Q: The target is biotin--[biotin carboxyl-carrier protein] ligase from Bacteria division WOR-3, possibly a single domain of it.

Target sequence: MVIGDKLYRFEEIGSTNEYAKSIALNADNGTVVFADTQTQGKGRFGKSWYSPPGGLYISVILKPSNPGLIPVMGGVSLCETLSRYDIIPGIKWPNDIMLNNKKIAGMLTENVDGTVVLGIGLNLNIQKFPEELASVASSVFLETKKHLDRFMIYQNLCSELDRFYSILESRRTSELLLLWRHYTIMLGRTVIITLPDRSIQGRVLDIDSRGALVIMLPDNKVERIIAGDCQIIR

Starting minibinder: MELDGVARAGEDWEKFVFQVDGELFVIDLEALFDEKKVEELLSKFDEEERKVVEKAIKAIKSVKFEPGEEIFFYFDGDEIKLYRRR

Predicted structure:
């Protein structure tokens, strides 16, 4: 097992992603940074990630041949890990893991000179969210009443990440994409994708071999979207 | 070579979407039952690719879709594997 062989563990840290980035160029492939809490947890687009005790907060340092598929690998790994406990979440591209229409996990992928830092926040045993988050975020415990062993989930997640990273690096992309399709909640749905400078609306056709969302616009043009903030509207 | 994709039979949106070595193809699901449209599609592929694409088309045509059903598929090096989801 490569992922998790080297582990940096903290009771509290600003951000596992920030620490992972500071060591990324000299760290072994598969090094994990793990924290019990984060005081400055990061989400995409400058947003924060609420990181109280009970959640799982890790960053994985990777040197992939296909960095576009790292979020796909992470999402599938999270879903496969939870499925062992009869919890079947859904993937909302690009980086959201949903249960009962609420976000229970998120990912943040950052590139450091060709090295990728995959940040994962899993709301595992968190029992309370701030009012401003409670309508859109939840935890595995709140949705299922299951209190799961954090370290066992961490170990299982590392195992799944290692398995799917091996599949990705062996160019068995179709196997990974099959599982993404299995878990996604987006196929055939109408979405709005928000980019820094525009919004795009269309019907979701698929995901491509580089991890881009494939949508059909109202004029029947097909567009491949590499990143953005996705909202399902129909 | 790699081939994978999805066929969806919805109320107002029915597509056969697949990728051959990362190149994306999108056609209406009903076009699979029009011999001219199928031949036009197949003409885009070399002999080896054509055989695999023909297998995928045949496999999807043999499926009886329920409303809103999705059929995922991929080529495993020998045959087309199907996975049904609703």
């Amino acid at each position: 097992m490569v992922i998790g062989d080297k582990l940096y563990r903290f009771e509290e840290i600003g951000s596992t992603n920030e620490y992972a980035k500071s060591i990324a160029l000299n760290a072994d492939n598969g090094t994990v940074v793990f924290a019990d809490t984060q005081t400055q947890g990061k989400g995409r687009f400058g947003k924060s990630w609420y990181s109280p005790p009970g959640g799982l907060y890790i960053s994985v340092i990777l040197k992939p041949s296909n960095p576009g598929l790292i979020p796909v690998m992470g999402g599938v790994s999270l879903c496969e890990t939870l499925s062992r406990y009869d919890i079947i979440p859904g993937i909302k591209w690009p980086n959201d893991i949903m249960l009962n229409n609420k976000k229970i996990a998120g990912m943040l992928t950052e590139n450091v000179d060709g090295t990728v830092v995959l940040g994962i926040g899993l709301n595992l045993n968190i029992q309370k969210f701030p009012e401003e988050l409670a309508s859109v975020a939840s935890s595995v415990f709140l949705e299922t009443k299951k209190h799961l062993d954090r370290f066992m989930i961490y170990q299982n997640l590392c195992s799944e990440l290692d398995r799917f990273y091996s599949i990705l690096e062996s160019r068995r992309t179709s196997e990974l994409l099959l599982l993404w399709r299995h878990y996604t909640i987006m196929l055939g749905r109408t979405v709005i994708i928000t980019l820094p400078d525009r919004s795009i609306q269309g019907r979701v056709l698929d995901i491509d071999s580089r991890g881009a969302l494939v949508i059909m616009l109202p004029d029947n043009k097909v567009e491949r979207i590499i990143a953005g903030d996705c909202q399902i509207i129909r | 070579m790699e081939l994978d994709g999805v066929a969806r039979a919805g109320e107002d949106w029915e597509k056969f979407v697949f990728q051959v070595d990362g190149e994306l193809f999108v056609i209406d699901l009903e076009a699979l039952f029009d011999e001219k449209k199928v031949e036009e599609l197949l003409s885009k592929f070399d002999e080896e690719e054509r055989k695999v694409v023909e297998k995928a088309i045949k496999a999807i045509k043999s499926v009886k879709f329920e409303p809103g059903e999705e059929i995922f598929f991929y080529f495993d090096g020998d045959e087309i594997k199907l996975y049904r989801r609703r």

A: All structures and binding effects here are computed predictions, not measurements.

Q: Is complex formation predicted to be favoured or disfavoured by Gln19Ile in the binder?

A: Strongly disfavoured. In the baseline, the best design so far, Gln19 on strand 2 hydrogen-bonds to the backbone of target Ile207 and Ser209 and rests against Asp208. Isoleucine's side chain cannot form those bonds, which may be why the mutant has no reliable placement on the target.

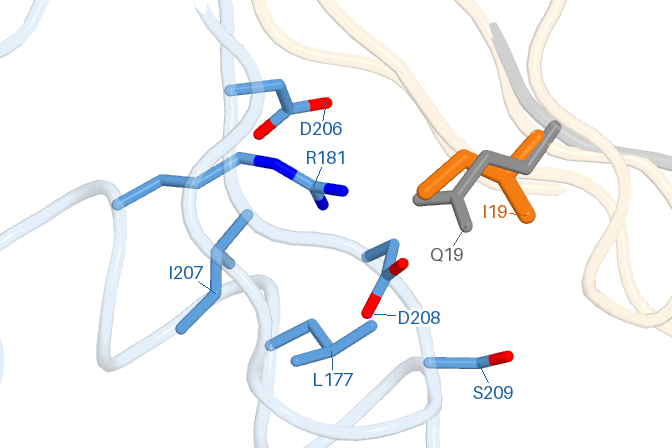
Gln19Ile near target Ile207, Asp208 and Ser209, with the old side chain gray, the new one orange and target residues blue. Throughout, dashed lines are the polar contacts of just the one model drawn; the discussion ignores those that don't recur across predictions.

Q: What's Phe72Tyr likely to do to binding?

A: Likely enhance it. On strand 4, phenylalanine lies against target Leu178, Arg181 and Leu187. Tyrosine keeps Leu178 and Arg181 but trades Leu187 for His182, to which it hydrogen-bonds. The added hydroxyl seems to supply a polar anchor while the ring still covers the target helix. Tyr72 joins the baseline.

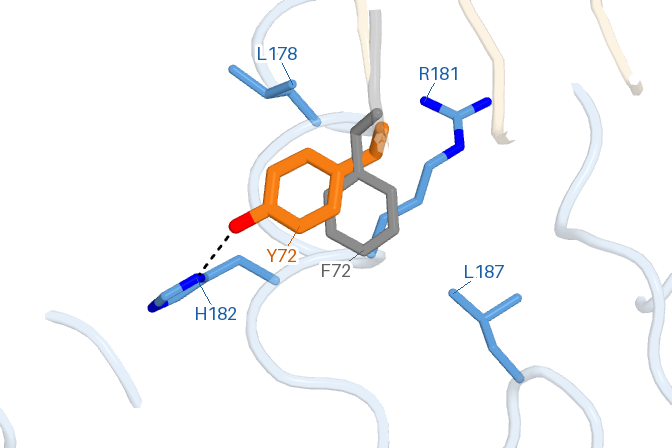
Phe72Tyr beside target Leu178, Arg181, His182 and Leu187.

Q: Is the Val6Asn mutant predicted to bind less or more avidly than the baseline?

A: Less avidly. Val6, on strand 1, touches target Asp206; asparagine instead meets Leu187 and hydrogen-bonds to the Leu205 backbone. Despite some gains elsewhere, binder Lys15 loses target Met216, and binder Leu24 loses Val214 and Arg224. The new bond apparently fails to repay the lost packing, so valine stays.

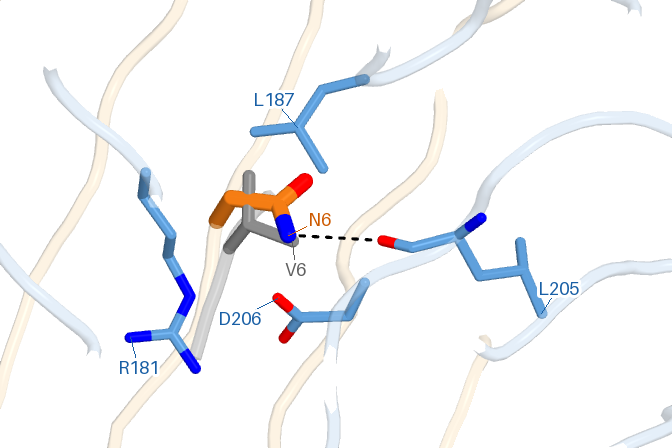
Val6Asn among target Arg181, Leu187, Leu205 and Asp206.

Q: Do the predictions favour or disfavour the complex with Asp4Ser?

A: They disfavour it heavily. Asp4, on strand 1, forms a salt bridge with target Arg181 and a hydrogen bond with Ser174. Serine is shorter and uncharged, so it cannot keep that bridge, a plausible reason why no dependable bound structure emerges.

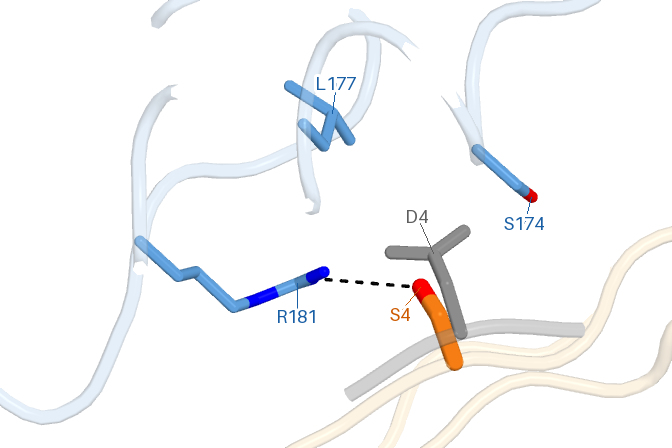
Asp4Ser near target Ser174, Leu177 and Arg181.

Q: What is Arg85Lys expected to do to binding?

A: Enhance it greatly. From a loop at the binder's end, arginine hydrogen-bonds to the backbone of target Arg181 and Thr184 and leans on Thr184 and Leu187. Lysine keeps all this and adds a bond to the His182 backbone, while binder Val6 gains Leu187. Lysine's compact charged tip may fit better among the carbonyls where the target helix ends. The edit is carried forward.

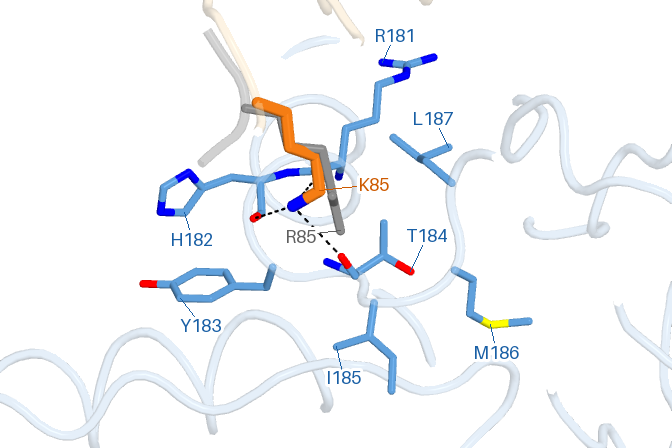
Arg85Lys beside the target stretch from Arg181 to Leu187.

Q: Should the Glu2Phe mutant bind less or more avidly?

A: Far less avidly, by prediction. Glu2, in the binder's opening loop, lies along target Arg172, Thr173 and Ser174, hydrogen-bonding to the backbone of Thr173 and Ser174. A carboxylate suits the exposed amides at the start of a helix, and a phenyl ring cannot replace it there. That may explain why the mutant finds no convincing position.

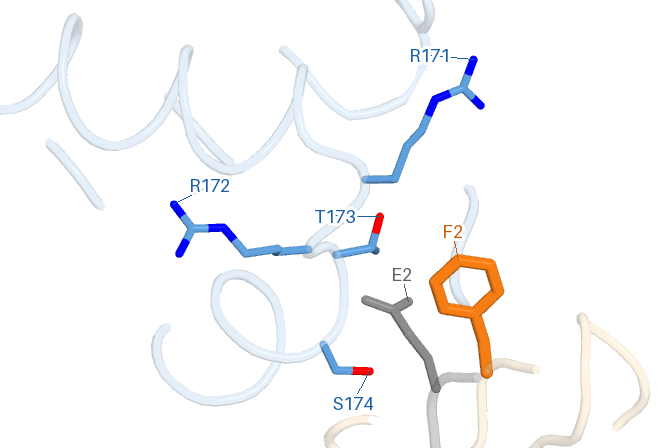
Glu2Phe near target Arg171, Arg172, Thr173 and Ser174.

Q: Is the modelled complex favoured or disfavoured by Asp4Asn?

A: Strongly disfavoured, with no trustworthy arrangement of the two proteins. Asparagine has nearly aspartate's shape and can still hydrogen-bond, but it cannot form the salt bridge to target Arg181. Together with the serine mutant, this suggests the negative charge itself matters.

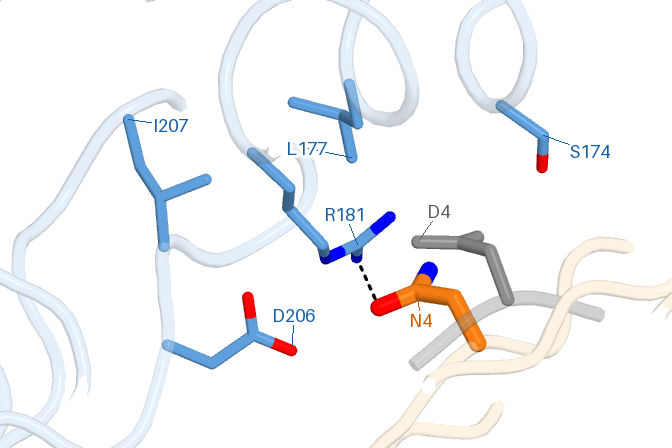
Asp4Asn near target Ser174, Arg181 and Asp206.

Q: What's Tyr72Ser likely to do to binding?

A: Likely diminish it. Serine retains contact with target Arg181 but gives up Leu178 and His182, hydrogen bond included, and other binder contacts shift. A hydroxyl alone seems insufficient: it probably needs the ring for reach and for covering Leu178. Tyr72 stays.

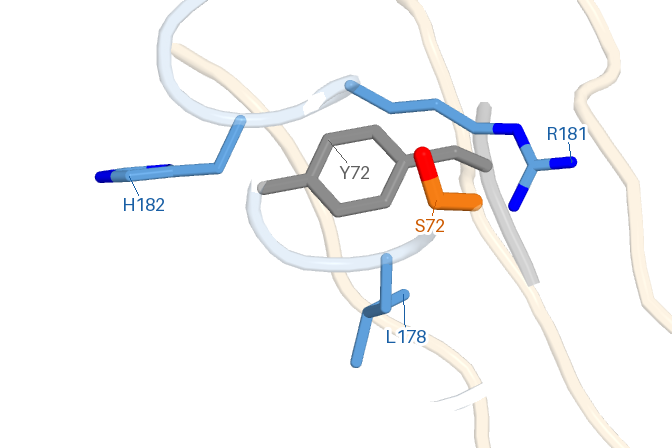
Tyr72Ser beside target Leu178, Arg181 and His182.

Q: With Trp13Leu and Asp76Lys together, is predicted binding less or more avid?

A: More avid. The loop residue Trp13 spreads over target Gly188, Arg203, Leu205 and Met216; leucine keeps only Arg203 and Leu205, while binder Lys15 gains Leu205. On strand 4, Asp76 has no lasting target contact, and lysine just grazes Glu175. The smaller leucine might let its neighbours settle, or the charge reversal might suit Glu175, but neither edit can be credited alone. Both enter the baseline.

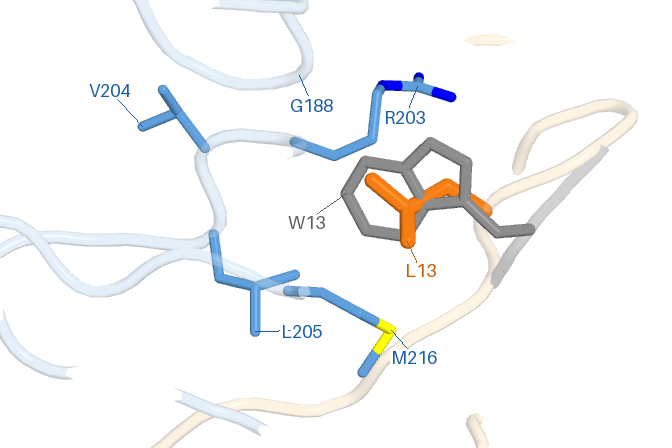
Trp13Leu with target Gly188, Arg203, Leu205 and Met216.

Q: Is complex formation expected to be favoured or disfavoured by Asp4Ser combined with Val6Asn?

A: Strongly disfavoured. Ser4 replaces the salt bridge to target Arg181 with a hydrogen bond. Val6 now nestles among target Arg181, Leu187 and Asp206; asparagine keeps only Leu187 and bonds to the Leu205 backbone. Binder Glu2 also loses Arg172 and Thr173. The binder's first stretch seems to loosen, though this mutant cannot apportion the blame.

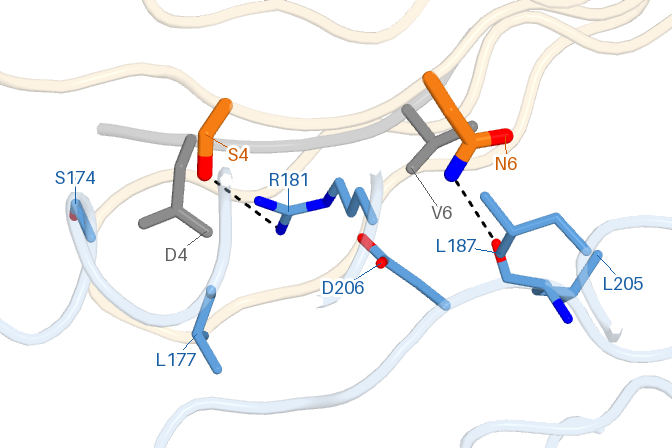
Asp4Ser and Val6Asn with target Ser174, Arg181, Leu187, Leu205 and Asp206.

Q: What's Asp4Ser alone likely to do to binding on this baseline?

A: Likely diminish it, though less severely than on the earlier one. Serine hydrogen-bonds to target Arg181, but the salt bridge and the contact with Ser174 go. A neutral bond appears to be only a partial substitute for the charge pair. Asp4 stays.

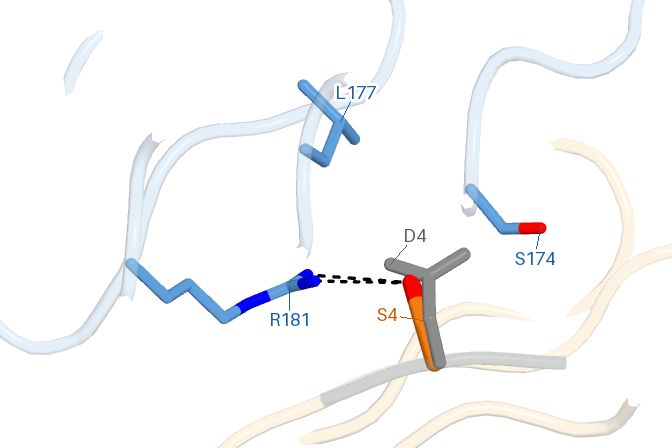
Asp4Ser alongside target Ser174, Leu177 and Arg181.

Q: Does the Gly10Arg mutant bind less or more avidly in the predictions?

A: Much less avidly. This loop glycine makes no persistent contact, whereas arginine puts a positive charge near target Arg203. Binder Arg8 moves away from Gly188 and Arg203, and binder Lys15 loses Leu205. Charge repulsion is a likely cause, and the loop may also need glycine's flexibility.

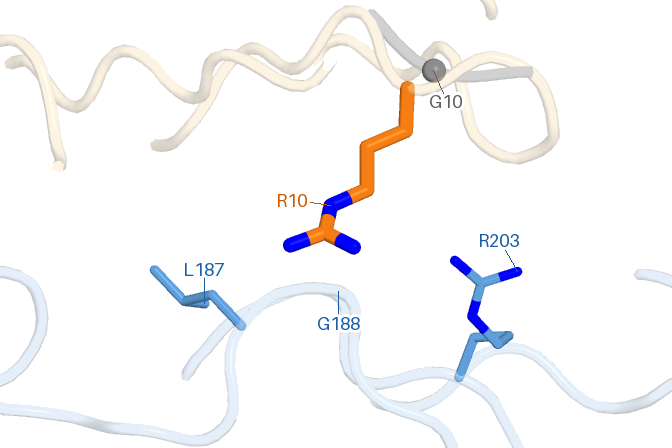
Gly10Arg near target Leu187, Gly188 and Arg203.

Q: Would Lys15Met favour or disfavour the computed complex?

A: Disfavour it sharply, leaving no credible binding arrangement. Lys15, on strand 2, lies against target Leu205 and Met216. Methionine would seem to suit these hydrophobic neighbours, so the contacts do not explain the result.

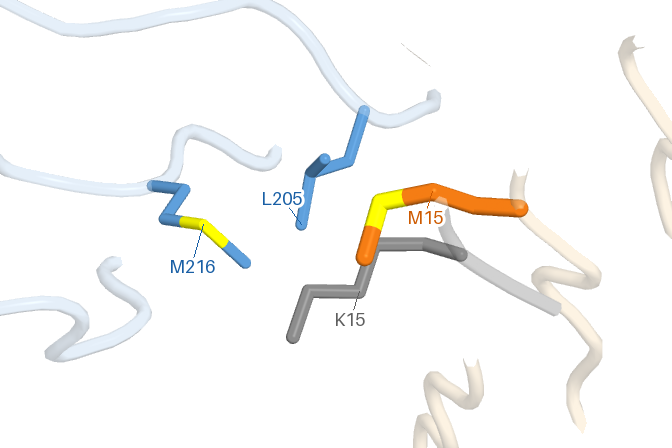
Lys15Met beside target Leu205 and Met216.

Q: What's Val6Asn by itself likely to do to binding now?

A: Likely diminish it greatly. Valine's snug fit among target Arg181, Leu187 and Asp206 gives way to hydrogen bonds with Asp206 and the Leu205 backbone, and binder Val17 loses Leu205. Every mutant carrying Asn6 gains hydrogen bonding yet fares worse, which suggests this spot prefers a small nonpolar side chain.

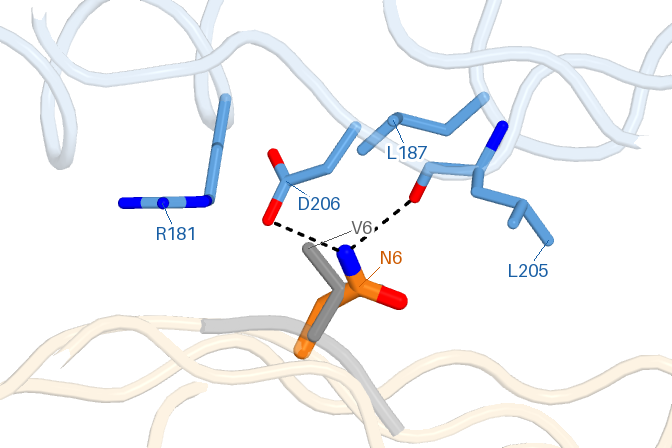
Val6Asn surrounded by target Arg181, Leu187, Leu205 and Asp206.

Q: Is the Tyr74Ile mutant expected to bind less or more avidly than the baseline?

A: About equally avidly. On strand 4, both side chains rest on target Ser174, Glu175 and Leu178, so nonpolar bulk appears sufficient without a ring or hydroxyl. A new hydrogen bond from the binder's Gly22 backbone to target Ser209 brings no clear benefit. The baseline keeps Tyr74.

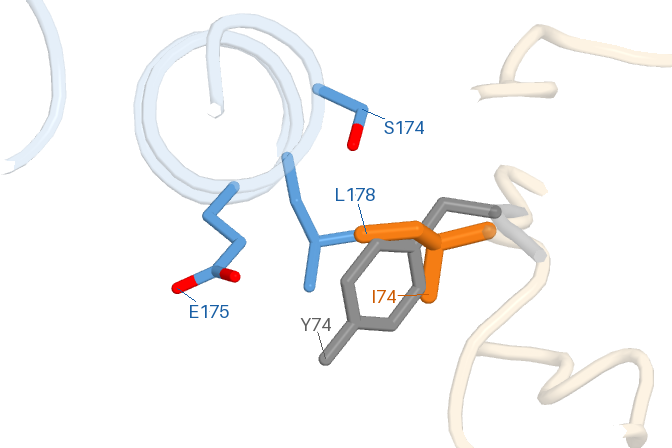
Tyr74Ile against target Ser174, Glu175 and Leu178.

Q: Is complex formation predicted to be favoured or disfavoured by Glu14Ala?

A: Disfavoured. Neither glutamate nor alanine at this strand 2 position keeps in contact with the target, so the interface offers no explanation. An effect on the binder's own fold or overall charge is possible. Glu14 stays.

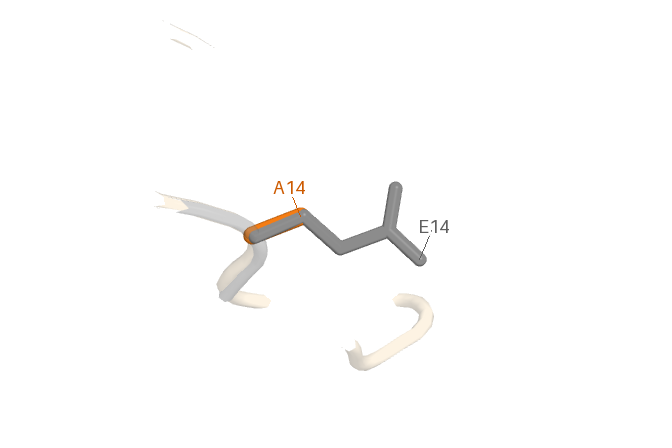
Glu14Ala, with no target residue close enough to be drawn.

Q: What's Gln19Asp likely to do to binding?

A: Likely diminish it severely; the mutant cannot be placed with any certainty. Aspartate is shorter than glutamine, lacks its hydrogen-bond donor and would bring a negative charge near target Asp208. Since isoleucine also fares badly, the bonds to the backbone of target Ile207 and Ser209 seem to need glutamine's reach and neutral amide.

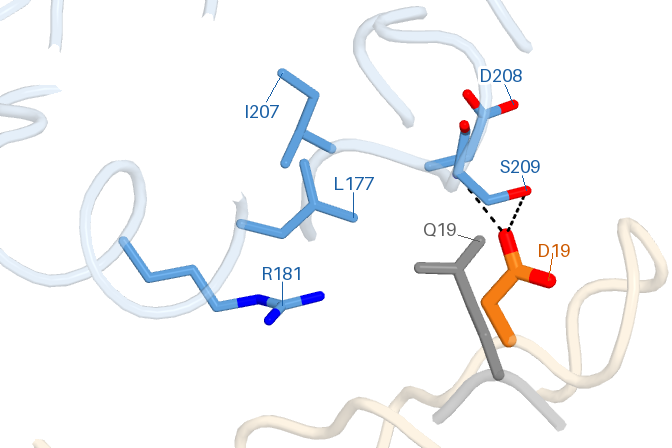
Gln19Asp near target Ile207, Asp208 and Ser209.

Q: Which design comes out best overall?

A: The one carrying Trp13Leu, Phe72Tyr, Asp76Lys and Arg85Lys. It is predicted to bind far better than the starting design, and its interface is modelled with confidence.

Final sequence: MELDGVARAGEDLEKFVFQVDGELFVIDLEALFDEKKVEELLSKFDEEERKVVEKAIKAIKSVKFEPGEEIYFYFKGDEIKLYRKR

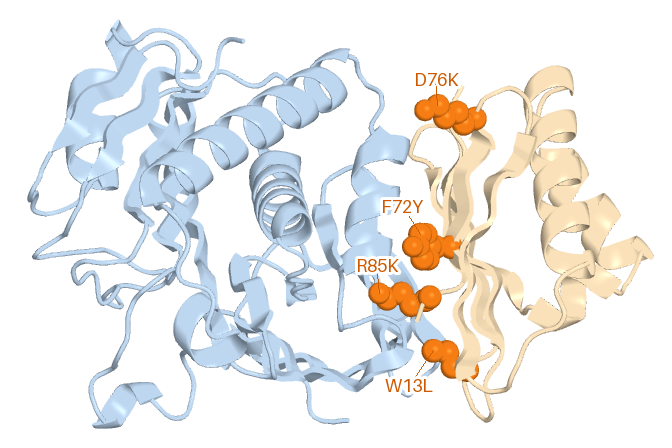
The whole final complex, with the target pale blue, the binder pale orange and side chains that differ from the start as orange spheres.

Q: What does this target want from a binder?

A: Along the target helix from Thr173 to Tyr183, the predictions favour precisely placed polar groups: binder Glu2 at the backbone where the helix begins, Asp4 paired with Arg181, Tyr72 covering Leu178 and bonding to His182, and Lys85 at the backbone where it ends. Binder position 74 accepts either tyrosine or isoleucine.

On the target's strands, they favour binder Gln19 bonding to the backbone around Asp208, a small nonpolar Val6 between Arg181, Leu187 and Asp206, and Lys15 over Leu205 and Met216. Binder Leu13, Val17 and Val26 also cover Leu205, Leu24 meets Val214, and Asp12 pairs with Arg203. Of these, only Leu13 comes from an edit, and its benefit is inseparable from that of Lys76.

The predictions argue against neutralising binder Asp4, placing phenylalanine at 2, asparagine at 6, methionine at 15 or serine at 72, swapping Gln19 for isoleucine or aspartate, and adding arginine at 10 near target Arg203. They also favour keeping binder Glu14, although it has no steady contact with the target.